Antibody Fv design against nitrogen regulatory protein P-II

This site on nitrogen regulatory protein P-II from Nitrososphaerota posed a mixed chemical problem. A loop rich in glycine and proline, with little side chain to grip, lay among hydrophobic strand residues, the two chain ends, and helices carrying charges and amides. An antibody Fv had to cover the nonpolar parts without leaving polar groups buried and unpaired. All structures and effects on binding described here came from a prediction model, not from laboratory tests.

Target sequence: MKRIDAMIPSIKRHAVVTAIMDTGAPGLTIAETRGRGSGKRPLVTAARASVRYIAEYNRTDLIIIIVDESKVQQVVNAIMNAAHTGKAGDGKIFVSTIEDIYDIATKSKSSI

Starting design: VH: QVQLQESGPGLVKPSQTLSLTCTVSAYSITSRVNWNWIRQHPGKGLEWIGYINYFGYTKYNPSLKSRVTISRDTSKNQFSLKLSSVTAADTAVYYCARGPSSKLPPSWGQGTTLTVSS VL: DIQMTQSPSSLSASVGDRVTITCRASQNILNLLAWYQQKPGKVPKPLIYSASKLHSGVPSRFSGSGSGTDFTLTISSLQPEDVATYFCHQDYRAVNTFGAGTKLELK

Computed backbone of the complex, before any changes:
Amino acid sequence: MKRIDAMIPSIKRHAVVTAIMDTGAPGLTIAETRGRGSGKRPLVTAARASVRYIAEYNRTDLIIIIVDESKVQQVVNAIMNAAHTGKAGDGKIFVSTIEDIYDIATKSKSSI
Amino acid sequence: QVQLQESGPGLVKPSQTLSLTCTVSAYSITSRVNWNWIRQHPGKGLEWIGYINYFGYTKYNPSLKSRVTISRDTSKNQFSLKLSSVTAADTAVYYCARGPSSKLPPSWGQGTTLTVSS
Amino acid sequence: DIQMTQSPSSLSASVGDRVTITCRASQNILNLLAWYQQKPGKVPKPLIYSASKLHSGVPSRFSGSGSGTDFTLTISSLQPEDVATYFCHQDYRAVNTFGAGTKLELK
């Protein structure tokens, strides 16, 4: 099993989630995070519309998907196609190997 | 070695609901694979009906989606197909199948013939 | 939905012939294509997964190739027991699809 971590702008959450689910991915988990990259940060309008400033951190989603090895490239491609603009801040995808999975409900090590 | 066995009525009347059960032995249906229903009309090819995954989420063939329900009973290690409002066009051999993974090939049941006739 | 187009729909060949069956996907499915063999009155049996990998117990005369949209099943030297219908299958999308099948017969 492989773990896929997609760190993307929160504004793209819906498009990315839809693309992942269309692959037949069994499920996903989303964490709302704050991130800061090396690129230019966007200007935001304060509640008093005459004031604009640069936010210290961007709103970023971490989407976690655990899939079979055979589906990794498909899911990675789906995320990239849904999130790509070609500009800085599009995000990153991290792929890692899961050594063991334990099912809390059954108190047992999960097979495959 | 995993074994899948379809069970259900051999004959169903038009407009009724078809109900089939797949009993899985020597392998848990909570394992990280998809559990499929596939059918084959007389003298025709294979038609995928849908699956239930190990989280209990389902996906259906869009042509059948309005009439199909796939469910599971983890305590009995079984998953089931219901197809509502059947017609003669639903006459087929119905298979259940464990989907493939990187470590395991797909495995199919023997199939059960269902006839829709008045 | 992804359409899977198999060619030819039927085929006759002699023992010892090299047989080639093709499957074309309506969009890129990477290597997420499987081949099945179904003999008359029997359940479909898996032959090949991930486009090119043989399942255990499948004779080495069977091979698969291709990626993306165009895929090929090859039998290097046809044997009498290879008379069957062959199906391709994709699970690249959550909605699975099978090809219509290729019926292989002896001359």

Residues are numbered sequentially along each chain, not by an antibody scheme. A script chose the substitutions, and each variant was made from and compared with the incumbent, the best design up to that point.

1. Light-chain L30M/Y92F changed two residues facing a target helix. Leu30 had rested against target Gln73 and Gln74, while Tyr92 had packed on Gln74 and hydrogen-bonded through its backbone to Lys71 and Gln74. Predicted binding was essentially unchanged, and the starting design remained the incumbent. Both replacements kept those contacts, although light-chain Leu32 lost target Ser70. The tyrosine hydroxyl seemed dispensable.

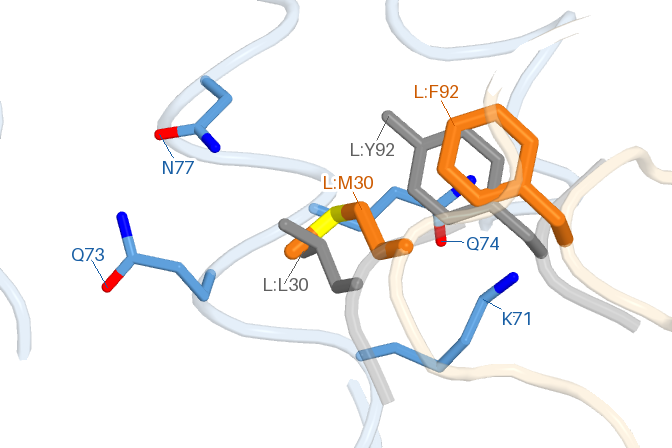
Light-chain L30M/Y92F near target Lys71, Gln73, Gln74 and Asn77, with old side chains gray, new ones orange and target residues blue. Throughout, dashed lines are the polar contacts of just the one model drawn; only those that persist from model to model count as bonds in the text.

2. Heavy-chain Y57K was paired with light-chain D91L. Tyr57 had only grazed target Pro26, and the backbone of Asp91 had hydrogen-bonded to target Lys71. The variant was a poorer predicted binder and was dropped. It gave no reliable pose, so neither substitution could be assigned contacts or blame.

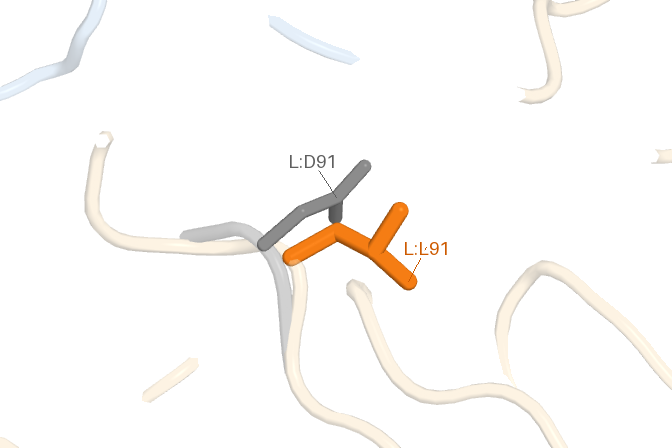
Light-chain D91L, with no target residue close enough to be drawn.

3. Heavy-chain R32W/S101M came with light-chain Y92F. Arg32 in CDR-H1 had lain against target Met1 and Ile101, Ser101 in CDR-H3 had brushed Asp68, and Tyr92 had contacted Lys71 and Gln74. This design was expected to be a stronger binder and became the incumbent. Trp32 covered target Pro26, Gly27 and Ile66 and hydrogen-bonded to the Ile66 backbone, Met101 reached target Met1, and Phe92 kept only its Gln74 contacts. Heavy-chain Asn34 also gained a hold on the Gly24 backbone and Pro26 of the target. Larger nonpolar side chains plausibly suited this exposed hydrophobic surface, though neither heavy-chain substitution was isolated.

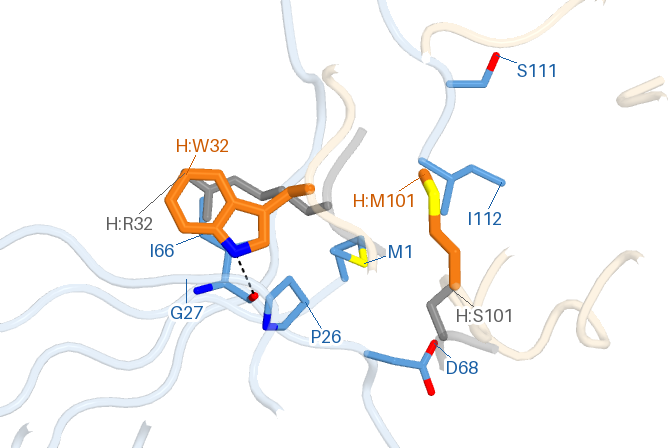
Heavy-chain R32W/S101M near target Met1, Pro26, Gly27, Ile66, Asp68 and Ile112, with the old binder laid onto the new pose.

4. Heavy-chain G99P was combined with light-chain L30M/R93K. Gly99 had made no lasting target contact, Leu30 had packed on target Gln73 and Gln74, and Arg93 had formed a salt bridge with target Asp22. The combination was computed to be favorable, and all three substitutions were carried forward. Met30 and Lys93 reproduced the old interactions and Pro99 stayed off the target, so contacts did not explain the gain. Proline may have stiffened CDR-H3 in a useful shape.

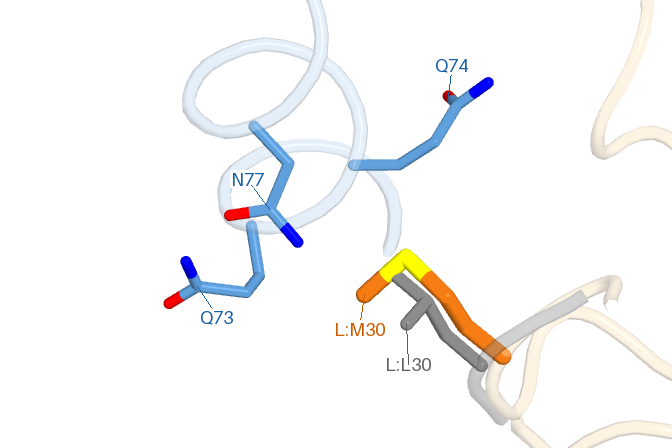
Light-chain L30M beside target Gln73, Gln74 and Asn77.

5. Heavy-chain Y51P/N53K accompanied light-chain L32E. In CDR-H2, Tyr51 had skimmed target Gly24, and Asn53 had packed on Pro26 and hydrogen-bonded to its backbone. Leu32 had rested on target Lys71 and Gln74. The variant was predicted to bind far more weakly. Pro51 and Lys53 made no steady contact, and Glu32 scarcely reached target Ser70 and Lys71. A new salt bridge from heavy-chain Lys59 to target Asp22 did not compensate, probably because packing had been lost on both chains.

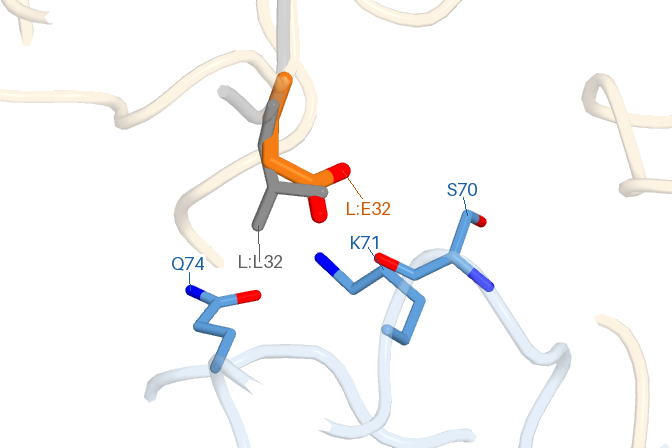
Light-chain L32E near target Ser70, Lys71 and Gln74.

6. Heavy-chain Y27G and light-chain F92V replaced two rings, which had packed on the target's C-terminal Ile112 and on Gln74, respectively. The result was a much poorer predicted binder. Gly27 of the heavy chain had no steady contact, Val92 kept only its backbone bond to Gln74, and light-chain Met30 lost target Gln73. The smaller residues apparently left surface uncovered at two separate places.

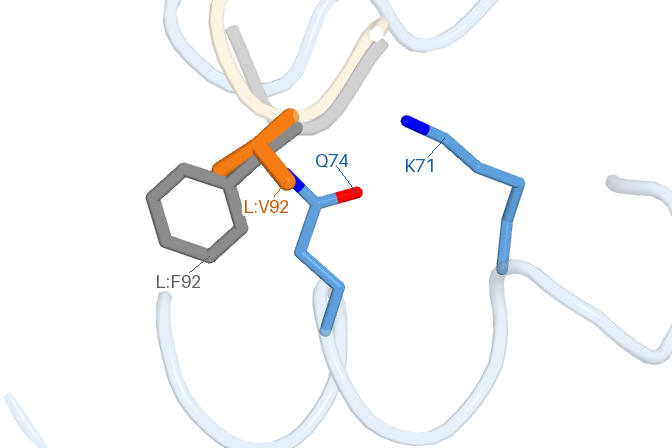
Light-chain F92V near target Lys71 and Gln74.

7. Heavy-chain Y51F/Y54M was joined by light-chain D91S. Tyr51 had lightly touched target Gly24, Tyr54 had shared a backbone hydrogen bond with Pro26, and the Asp91 backbone had bonded to Lys71. The changes were computed to be about neutral and were not kept. Phe51 stayed marginal, Met54 only grazed Pro26, and Ser91 preserved the Lys71 bond, which needed no carboxylate. Heavy-chain Tyr57 gained target Met21 while heavy-chain Phe55 lost Leu28, perhaps an even trade.

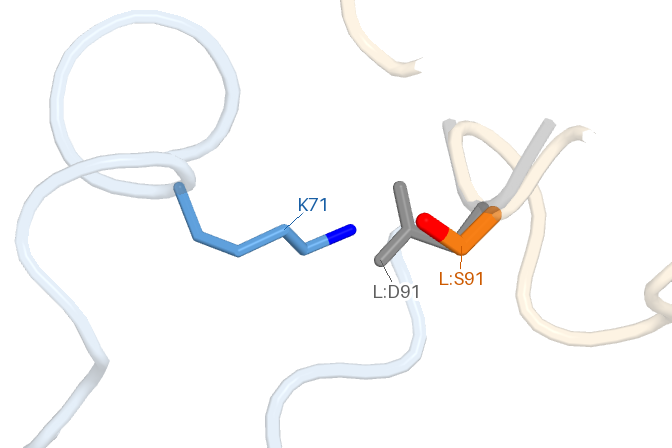
Light-chain D91S beside target Lys71.

8. Heavy-chain W32S/N53Y was tried with light-chain L32T. Trp32 had covered target Pro26, Gly27 and Ile66, Asn53 had held Pro26, and Leu32 had lain on Lys71 and Gln74. The design was expected to be a much weaker binder. No dependable pose emerged. Losing the large indole was a plausible cause, but the other two substitutions also altered interface residues.

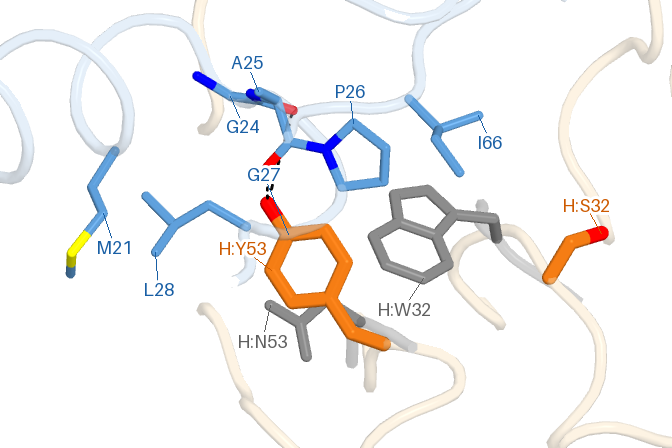
Heavy-chain W32S/N53Y near target Gly24, Pro26, Gly27, Leu28 and Ile66.

9. Heavy-chain Y27K came with light-chain L32F/F92I. Tyr27 had packed on target Ile112, Leu32 on Lys71 and Gln74, and Phe92 on Gln74. Together the substitutions were computed to be strongly unfavorable. Lys27 hydrogen-bonded to target Ser111 instead, Phe32 added Ser70, and Ile92 still contacted Gln74, but light-chain Met30 lost both target glutamines. Reshaping its neighbors may have displaced Met30, and a surface hydrogen bond may have been a poor exchange for covering Ile112.

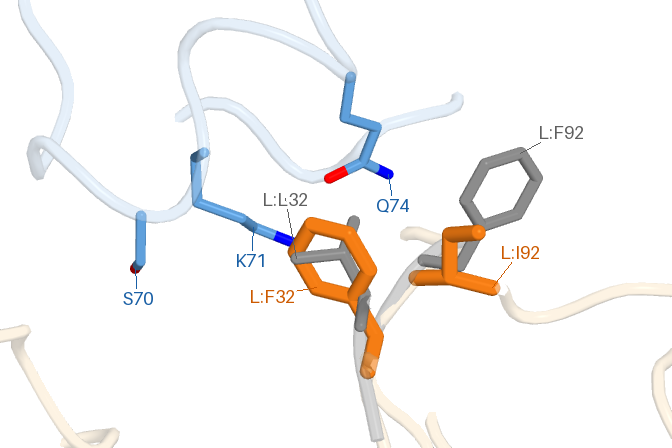
Light-chain L32F/F92I near target Ser70, Lys71 and Gln74.

10. Heavy-chain W32F/N34Q/F55A altered three residues around the target's glycine-proline loop. Trp32 had spanned Pro26, Gly27 and Ile66, Asn34 had engaged the Gly24 backbone and Pro26, and Phe55 had covered Gly27 and Leu28. This variant was predicted to bind more weakly. Phe32 lay on target Met1, Ile66 and Ile101, Gln34 kept only the Gly24 bond, and Ala55 hardly reached Pro26. All three gave up packing on the loop, the likely cost.

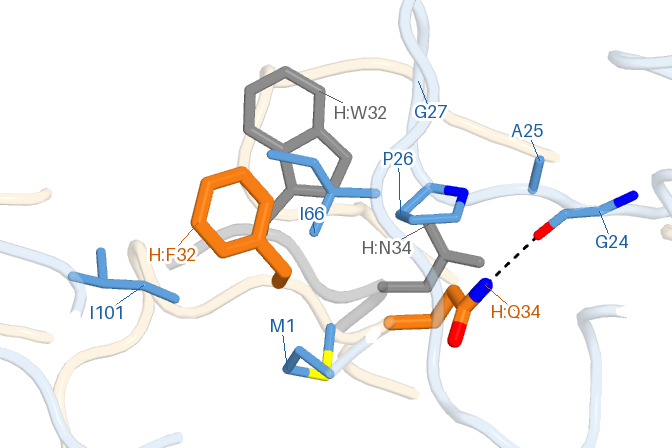
Heavy-chain W32F/N34Q near target Met1, Gly24, Pro26, Gly27, Ile66 and Ile101.

11. Heavy-chain T30I/N53S was combined with light-chain F92N. Thr30 had been at the fringe of target Asp103, Asn53 had held Pro26, and Phe92 had lain against Gln74. A weaker binder was expected from the model. Ile30 packed on Asp103 and Ser53 kept both interactions with Pro26, whereas Asn92 retained only the backbone bond to Gln74. The missing ring was a likely contributor, although a nonpolar group against aspartate may also have hurt.

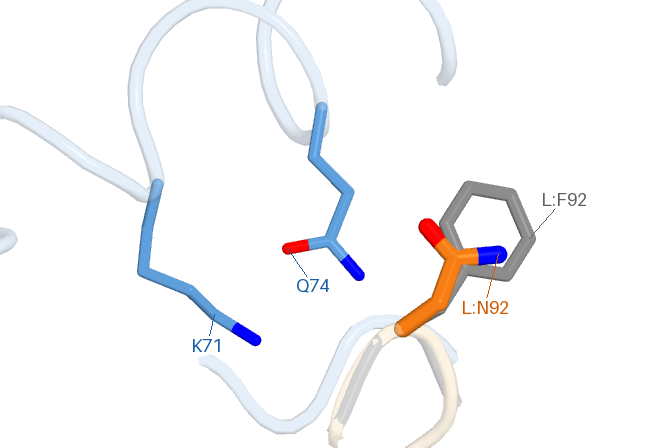
Light-chain F92N near target Lys71 and Gln74.

12. Heavy-chain T30S and light-chain S50Y changed residues that had only brushed target Asp103 and Ser70, respectively. The pair proved a far poorer predicted binder. Ser30 remained marginal, while Tyr50 in CDR-L2 packed on Ser70 and hydrogen-bonded to its backbone and side chain. These added contacts did not account for the loss, though the bulky ring may have crowded the polar start of the helix.

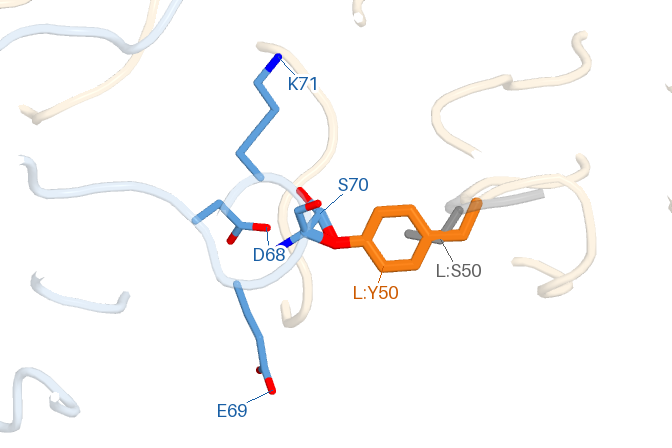
Light-chain S50Y near target Asp68, Glu69, Ser70 and Lys71.

13. Heavy-chain M101R accompanied light-chain M30L/D91S. In the incumbent, Met101 had packed on target Ile112, Met30 had covered Gln73 and Gln74, and the Asp91 backbone had bonded to Lys71. The set was computed to be unfavorable. Arg101 lay on target Met1 and bonded to the Ile112 backbone, Leu30 kept only Gln74, and Ser91 preserved its bond. Since both light-chain residues had appeared in neutral comparisons, suspicion fell on placing a charge among nonpolar side chains.

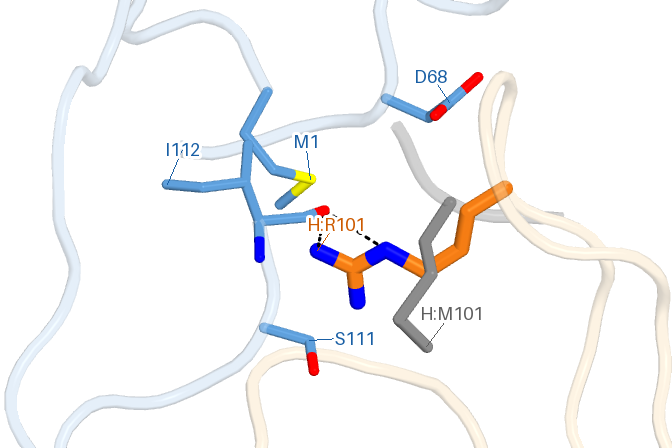
Heavy-chain M101R near target Met1, Asp68, Ser111 and Ile112.

14. Heavy-chain M101S and light-chain L32Q put polar residues where methionine had touched target Ile112 and leucine had touched Lys71 and Gln74. The variant was predicted to bind more weakly. Ser101 contacted target Asp68 instead, and Gln32 kept only Gln74. Both positions seemed to benefit from nonpolar packing, which even lysine can accept along its hydrocarbon stem.

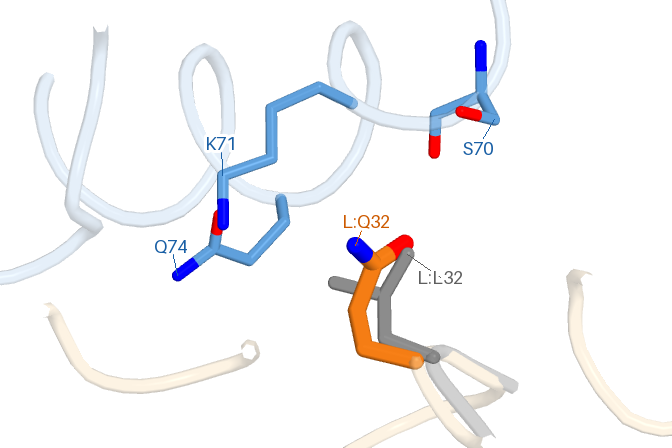
Light-chain L32Q near target Ser70, Lys71 and Gln74.

15. Heavy-chain F55L/P100N came with light-chain A94V. Phe55 had covered target Gly27 and Leu28, Pro100 had grazed Asp68, and Ala94 had packed on Asp22 and shared a backbone hydrogen bond with it. The design was expected to be a far weaker binder. Leu55 lost steady contact, Asn100 only brushed target Asp68 and Ser70, and Val94 kept the bond but packed on Gly24 instead. Lost loop coverage, a looser CDR-H3 or crowding by valine could each have contributed.

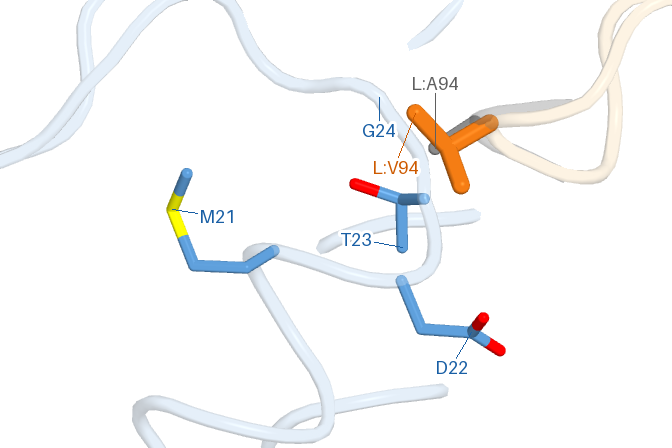
Light-chain A94V near target Met21, Asp22, Thr23 and Gly24.

16. Heavy-chain Y51R/F55Y changed a tyrosine that had skimmed target Gly24 and a phenylalanine that had covered Gly27 and Leu28. This was a poorer predicted binder. Arg51 packed on Gly24, and Tyr55 kept the old contacts while adding hydrogen bonds to the target's Leu28 backbone and Thr29. The contacts alone suggested the opposite result; stripping water from the new charge or hydroxyl may have cost more than they returned.

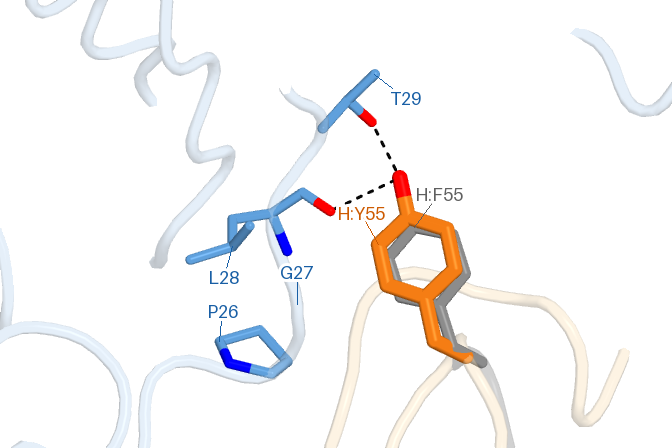
Heavy-chain F55Y near target Pro26, Gly27, Leu28 and Thr29.

17. Heavy-chain T30Y/Y54M replaced a threonine at the edge of target Asp103 and a tyrosine whose backbone had bonded to Pro26. The variant was predicted to bind more tightly and became the incumbent. Tyr30 made no steady contact and Met54 only grazed Pro26. However, heavy-chain Trp32 extended onto target Leu28 and Thr29, and heavy-chain Ser31 bonded to the Ile112 backbone, while heavy-chain Asn53 lost its Pro26 bond and Phe55 lost Leu28. The benefit was probably indirect, through a resettling of CDR-H1. Y54M had been part of neutral variant 7, which hinted at a role for Tyr30 without isolating it.

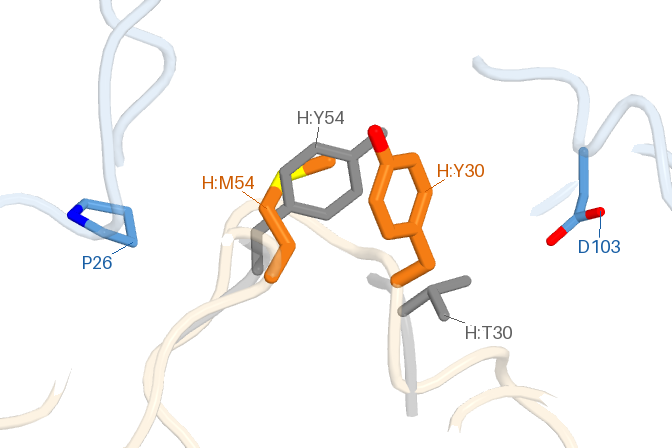
Heavy-chain T30Y/Y54M near target Pro26 and Asp103.

Variant 17 was the best design overall, a far better predicted binder than the start, with a confidently modelled interface. It carried heavy-chain T30Y/R32W/Y54M/G99P/S101M and light-chain L30M/Y92F/R93K.

Final design: VH: QVQLQESGPGLVKPSQTLSLTCTVSAYSIYSWVNWNWIRQHPGKGLEWIGYINMFGYTKYNPSLKSRVTISRDTSKNQFSLKLSSVTAADTAVYYCARPPMSKLPPSWGQGTTLTVSS VL: DIQMTQSPSSLSASVGDRVTITCRASQNIMNLLAWYQQKPGKVPKPLIYSASKLHSGVPSRFSGSGSGTDFTLTISSLQPEDVATYFCHQDFKAVNTFGAGTKLELK

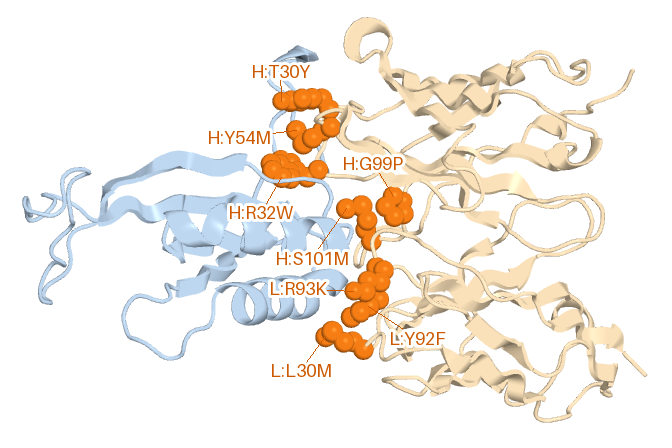
The whole final complex, with the target pale blue, the binder pale orange and side chains that differ from the start as orange spheres.

The predictions favored broad aromatic cover over the target's Pro26 to Thr29 stretch and Ile66, supplied by heavy-chain Trp32 and Phe55, with compact heavy-chain Asn34 and Asn53 beside Pro26. Around target Ile112 they favored heavy-chain Tyr27 and a long, uncharged residue at heavy-chain 101, where methionine also reached Met1 and Asp68. The target helix bearing Lys71, Gln73 and Gln74 was best met by light-chain methionine or leucine at 30, leucine at 32 and an aromatic ring at 92. Polar anchors came from heavy-chain Ser102 at target Asp68, the light-chain 91 backbone at Lys71, and a basic light-chain residue 93 with a small Ala94 at Asp22.

Because substitutions always came in groups, these preferences were inferences. The predictions argued against shrinking the interface rings, putting charged or polar groups in place of nonpolar packing, and adding bulk beside target Ser70. Extra hydrogen bonds were not in themselves a sign of tighter predicted binding.